Biochemist: The target is a DksA C4-type domain-containing protein: MDQSYREPTPLEKNRAVVQWLEYQLRQAKKRVQQLEAEEARERGRREQAHAGLRWKLQPEQSDAPALLHRGDCAAYPGGGGYISRDDALIALEMPEVEPCRVCRPEKGLTQR

The starting minibinder is: SSEIKEIARIQIETAKEALRNGASAEELEKILAKLEALIKIMPKELKYEAYVTLIQLRRAIREKQ

Here is the predicted structure of the unmutated complex.
């Protein structure tokens, strides 16, 4: 057997190209997965920051008073929309509105 | 009833118009009192809008004092 360098066959050359392309494809797929995870984390941070800076008002139901919630309150995930900090402060002054006991929205709002 | 719903809708719109037109604190206080009374008996589907309007009335009254 000749131990000297010899030119690869056309078949050998194309097999090497296939292996190179398969490696590159695996690396690209790995990068896509990483970028997707990063984008999901950024969306989660943005949504949490937005909800945490806002409040929700639940109108009275039957015998229960109206409730003020934090925007991220798990006890009231829906609602008509968010209200601002200034509006939440006014809502807490209203006798017909109570703070939610689960999310405790008054913490940090009434600092004086 | 449908009468209470219509009266409530009219009162909410009246409050919004007064806010847009820069009504006096005295006029806003009268509107606030009427809306507070109605909110106790108005249909549930109007209550969210009514509560937001109440907040805006109280804010405007405070700003004029």
């Amino acid at each position: 057997m000749d131990q000297s360098y010899r030119e690869p066959t056309p078949l050998e050359k194309n097999r090497a190209v296939v292996q190179w392309l398969e490696y590159q494809l695996r690396q690209a797929k790995k990068r896509v997965q990483q970028l997707e995870a990063e984008e999901a984390r950024e969306r989660g941070r943005r949504e949490q920051a937005h909800a945490g800076l806002r409040w929700k008002l639940q109108p009275e139901q039957s015998d229960a008073p109206a409730l003020l919630h934090r925007g991220d309150c798990a006890a009231y995930p829906g609602g008509g929309g968010y209200i601002s900090r200034d509006d939440a402060l006014i809502a807490l002054e209203m006798p017909e509105v109570e703070p939610c006991r689960v999310c405790r929205p008054e913490k940090g709002l009434t600092q004086r | 009833s449908s009468e209470i719903k219509e009266i409530a809708r009219i009162q909410i719109e009246t409050a919004k118009e007064a806010l847009r037109n820069g009504a006096s604190a005295e006029e806003l206080e009268k509107i606030l009192a009427k809306l507070e009374a109605l909110i106790k008996i108005m249909p549930k589907e109007l209550k969210y809008e009514a509560y937001v309007t109440l907040i805006q009335l109280r804010r405007a009254i405070r700003e004029k004092q």

Structural biologist: All the complexes here are modeled, so both structures and binding outcomes are predictions, not measurements.

Biochemist: What do the binder edits K40Y and R62S do?

Structural biologist: That design badly underperforms the start in silico. Originally, binder K40 grazes target E60, and binder R62 forms a salt bridge with target E93. The edited binder cannot be placed reliably, which leaves the cause unclear.

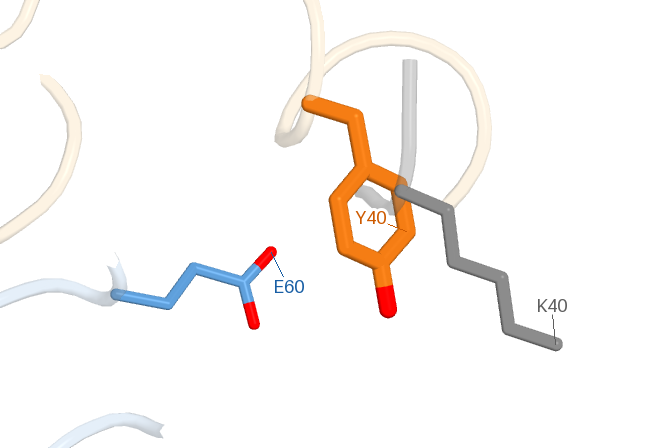
K40Y near target E60, with the old side chain gray, the new one orange and target residues blue. Each close-up shows one of several predicted models, with close polar atoms joined by dashes; the discussion ignores those that don't recur across predictions.

Biochemist: And Y48F with R62G?

Structural biologist: Predicted binding is about the same, so the start remains the current lead. In binder helix 3, Y48 touches target P59 and G80 and hydrogen-bonds to the G81 backbone; phenylalanine, lacking the hydroxyl, rests against G81 and I83. Glycine loses the bridge to target E93, while binder R58 gains one to target E96, perhaps compensating.

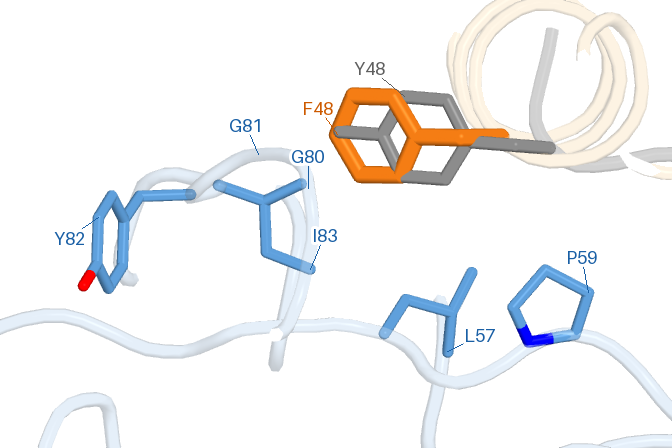
Y48F among target L57, P59 and G80 through I83.

Biochemist: What about Y48R and R59E?

Structural biologist: By the model, the design is far less likely to bind. No reliable pose emerges. Binder R59 normally pairs with target D87, which glutamate could repel, but losing the ring at binder position 48 may also matter.

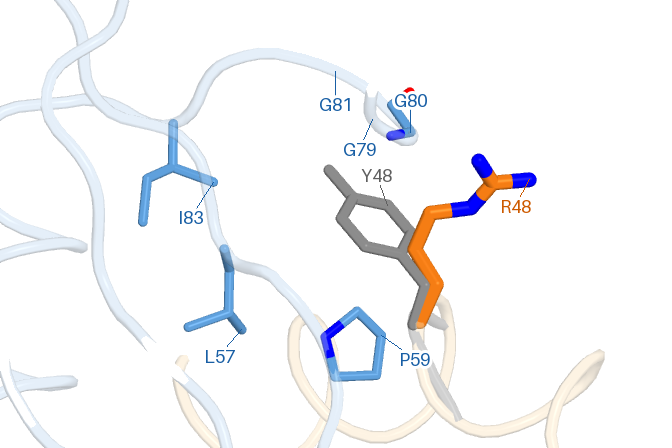
Y48R laid onto the earlier pose, near target L57, P59, G81 and I83.

Biochemist: How does Y51K fare?

Structural biologist: It is predicted to bind far worse. Binder Y51 lies against target L57, P59, A66, M94, E96 and V97 and hydrogen-bonds to E60. Lysine yields no dependable complex, plausibly because burying a charge in this largely nonpolar patch is costly.

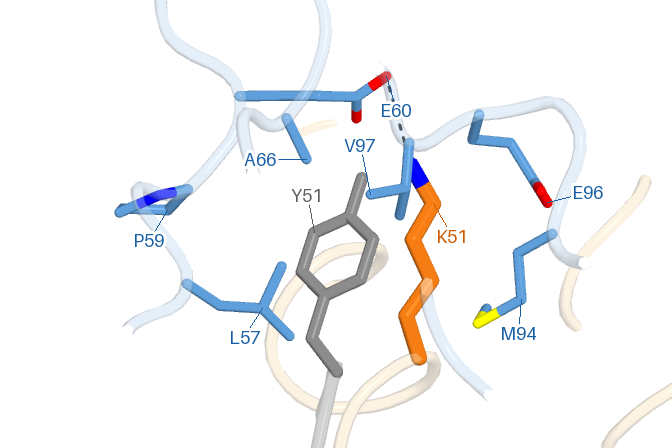
Y51K among target L57, P59, E60, A66, M94, E96 and V97.

Biochemist: And K40Y alone?

Structural biologist: It roughly matches the current lead in silico and is not kept. Tyrosine, on binder helix 2, meets target E60 more fully than lysine, without evident benefit. The earlier drop therefore points to R62S or the combination, although R62G is tolerated alongside Y48F.

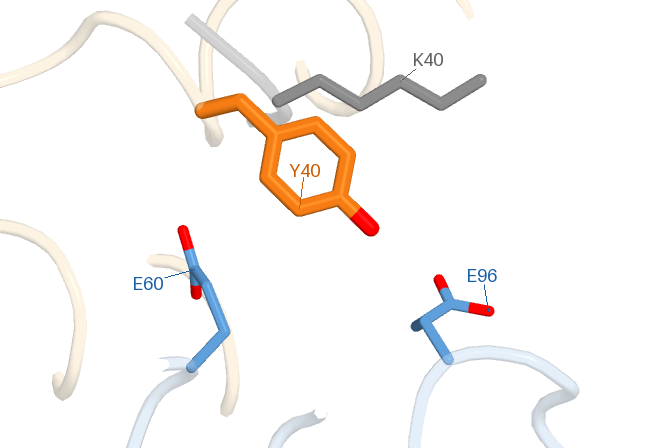
K40Y beside target E60 and E96.

Biochemist: What happens with K44Y and Y48F?

Structural biologist: The design greatly outperforms the start in silico and becomes the current lead. Where binder K44 only brushes target Q61, tyrosine lies against P59 and Q61. Binder F48 gives up the backbone hydrogen bond and covers target G80, G81 and I83. Flat rings suit proline and exposed glycine backbone, which may explain the gain, but neither edit is isolated.

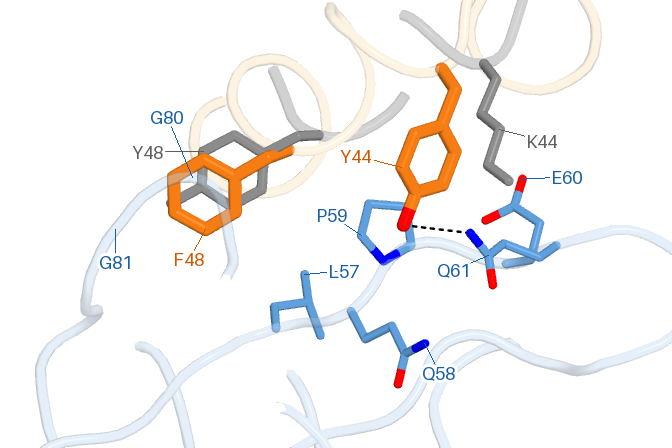
K44Y and Y48F near target L57 through Q61, G80 and G81.

Biochemist: How about K47R with F48I?

Structural biologist: That pair is predicted to bind worse. Arginine keeps the lysine's contact with target P59 but loses its E60 salt bridge. Isoleucine touches target P59 instead of G80, G81 and I83, although binder V52 picks up the latter two. Either edit could be responsible.

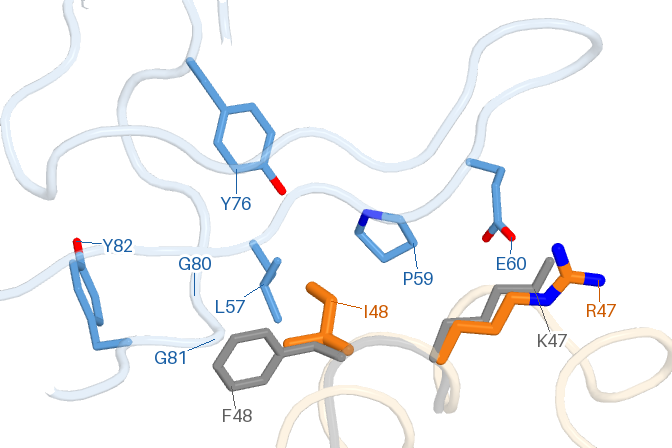
K47R and F48I near target L57, P59, E60, G80 and G81.

Biochemist: And E36Q with L54M?

Structural biologist: This design is predicted to bind better, and both edits join the current lead. In binder helix 2, E36 sits near the similarly negative target E96; glutamine replaces that likely repulsion with a hydrogen bond. Methionine touches target M94, as leucine does. Charge relief is a plausible reason, though the edits' contributions cannot be separated.

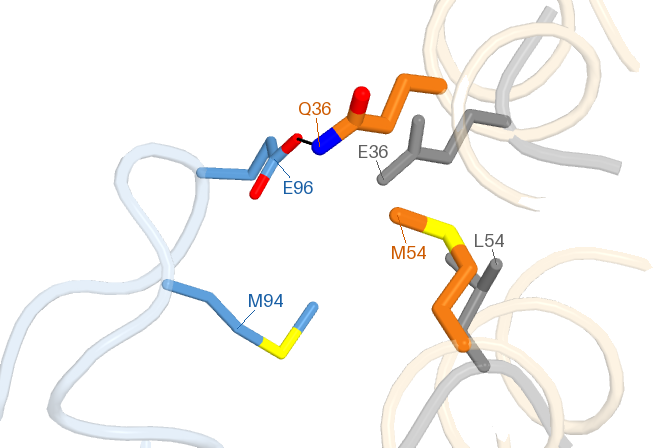
E36Q and L54M beside target M94 and E96.

Biochemist: What does F48R do?

Structural biologist: It makes binding far less likely, by the model. In the current lead, phenylalanine nestles against target L57, G81 and I83. Arginine instead hydrogen-bonds to target Y76 and the G80 backbone, apparently a poor exchange for nonpolar contact.

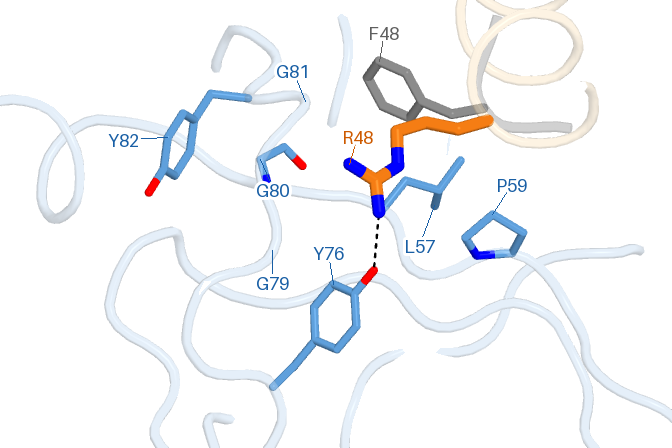
F48R near target L57, Y76, G80 and G81.

Biochemist: And Y51L?

Structural biologist: It outperforms the current lead in silico and is carried forward. Of tyrosine's target partners, leucine retains only L57. Meanwhile, binder Y44 reaches target E60, and binder K47 trades its salt bridge for hydrogen bonds to the backbone of target E60 and S62. Leucine's own contacts don't explain the gain; perhaps a smaller, still nonpolar residue lets its neighbors settle.

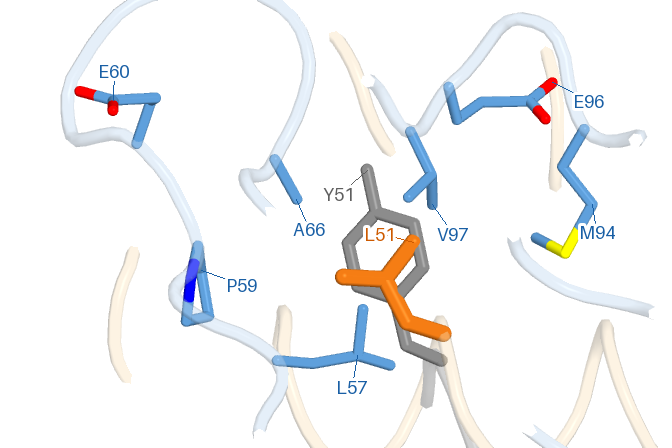
Y51L among target L57, P59, E60, A66, M94, E96 and V97.

Biochemist: What comes of M42A?

Structural biologist: Predicted binding is worse. Neither residue at this binder loop position consistently touches the target, yet binder Y44 and K47 lose their new contacts, and K47 returns to its salt bridge. Methionine may support the binder's shape from outside the interface.

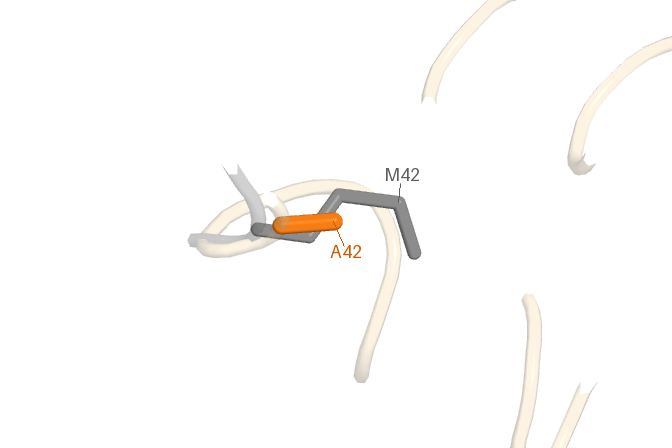
M42A, with no target residue close enough to draw.

Biochemist: How do F48W and E49D fare?

Structural biologist: Together they underperform in silico. Tryptophan keeps target L57 and G81 and adds G80 but loses I83, while binder K47 loses its backbone bonds. Binder position 49 has no stable target contact either way. The larger ring may fit poorly, or aspartate may weaken the helix.

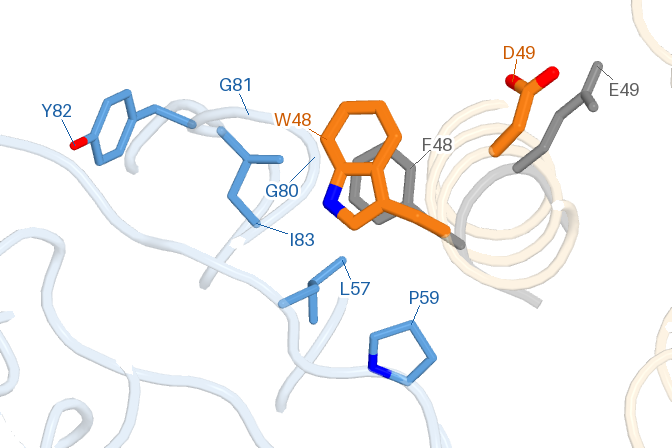
F48W and E49D near target L57, P59 and G80 through I83.

Biochemist: What about L51V?

Structural biologist: The design is less likely to bind, by the model. Both side chains touch target L57, so the contacts offer no explanation. Valine's shorter reach or lower helix propensity might be responsible.

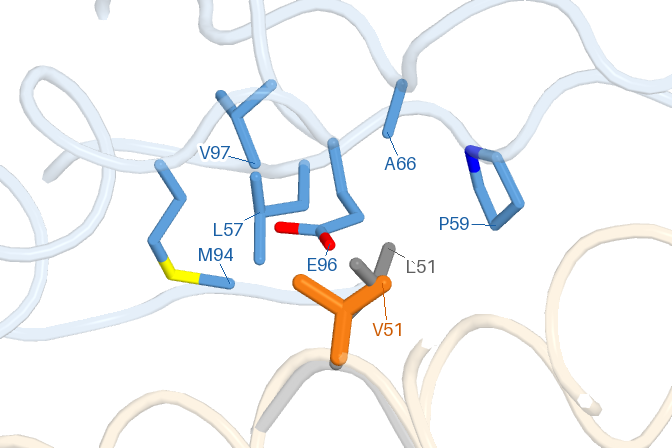
L51V among target L57, P59, A66, M94, E96 and V97.

Biochemist: And Y44K with M54R?

Structural biologist: That design is predicted to bind far worse. Lysine gives up tyrosine's hold on target P59, E60 and Q61. Arginine replaces methionine's contacts with target M94 and E96 by salt bridges to E60 and E96. Binder K47 also loses its backbone bonds, and binder F48 leaves target I83. The added charge pairs apparently cannot cover these losses.

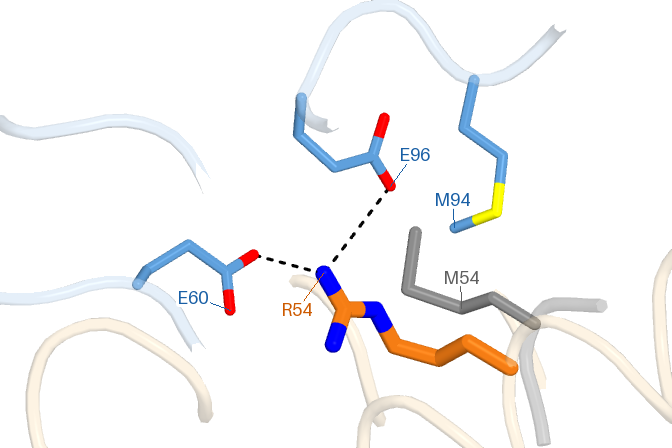
M54R beside target E60, M94 and E96.

Biochemist: What does Y44G do?

Structural biologist: It underperforms the current lead in silico. Glycine only skims target P59 and Q61, where tyrosine covers both and E60. This single edit supports the idea that the ring helps hold that target loop.

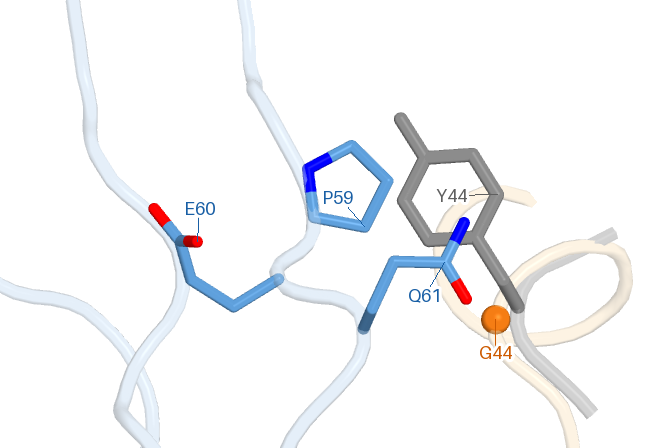
Y44G beside target P59, E60 and Q61.

Biochemist: How about F48Y and R59H?

Structural biologist: By the model, binding becomes less likely. Tyrosine hydrogen-bonds to the backbone of target G81 but loses I83. Histidine keeps target I90 and adds D86, but offers D87 a hydrogen bond in place of a salt bridge. Binder K47's backbone bonds disappear too, and neither edit can be singled out.

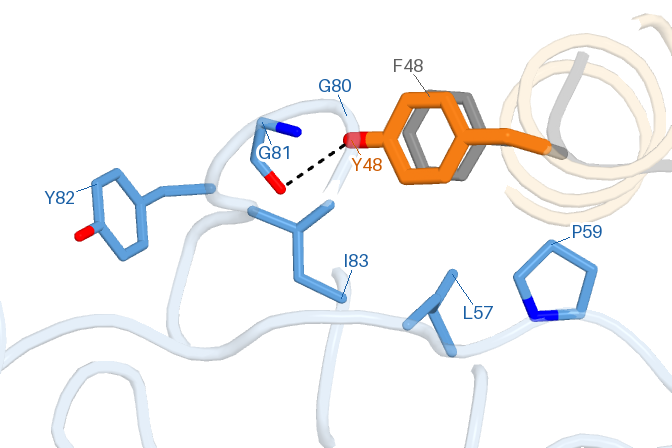
F48Y among target L57, P59 and G80 through I83.

Biochemist: And K47Q?

Structural biologist: It is predicted to bind worse. Glutamine keeps the contact with target P59 and the bond to the E60 backbone but loses the one to S62, and binder Y44 slips off target E60. Lysine's longer, charged side chain may span this loop better.

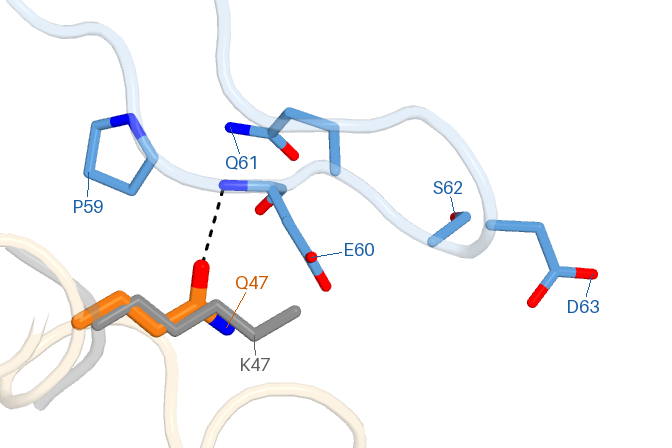
K47Q alongside target P59 through D63.

Biochemist: Which design comes out best overall?

Structural biologist: The one carrying E36Q, K44Y, Y48F, Y51L and L54M. It is predicted to bind far better than the start, with a confidently modeled interface.

Its sequence is: SSEIKEIARIQIETAKEALRNGASAEELEKILAKLQALIKIMPYELKFEALVTMIQLRRAIREKQ

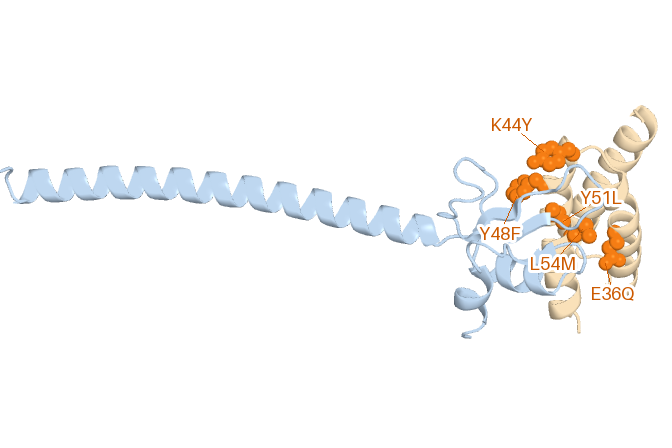
The final complex, with the target pale blue, the binder pale orange and side chains that differ from the start as orange spheres.

Biochemist: So what does this target want from a binder?

Structural biologist: The predictions favor an interface carried by binder helix 3, with a nonpolar center and polar edges. Binder Y44 lays a ring along target P59 to Q61, and binder K47 hydrogen-bonds to that loop's backbone. Binder F48 covers target L57, G81 and I83, while at binder position 51, leucine is preferred to bulkier tyrosine or shorter valine.

Farther along, binder M54, I55 and R58 cover the patch around target I90 and M94. Acidic target D87, E93 and E96 meet positive or neutral partners in binder R59, R62 and Q36, though their individual contributions are uncertain.

The predictions argue against positive charge at binder positions 48 and 51, and against trimming binder Y44, K47 or even M42, which lies outside the interface. They also discourage giving up nonpolar contact just to add hydrogen bonds or salt bridges.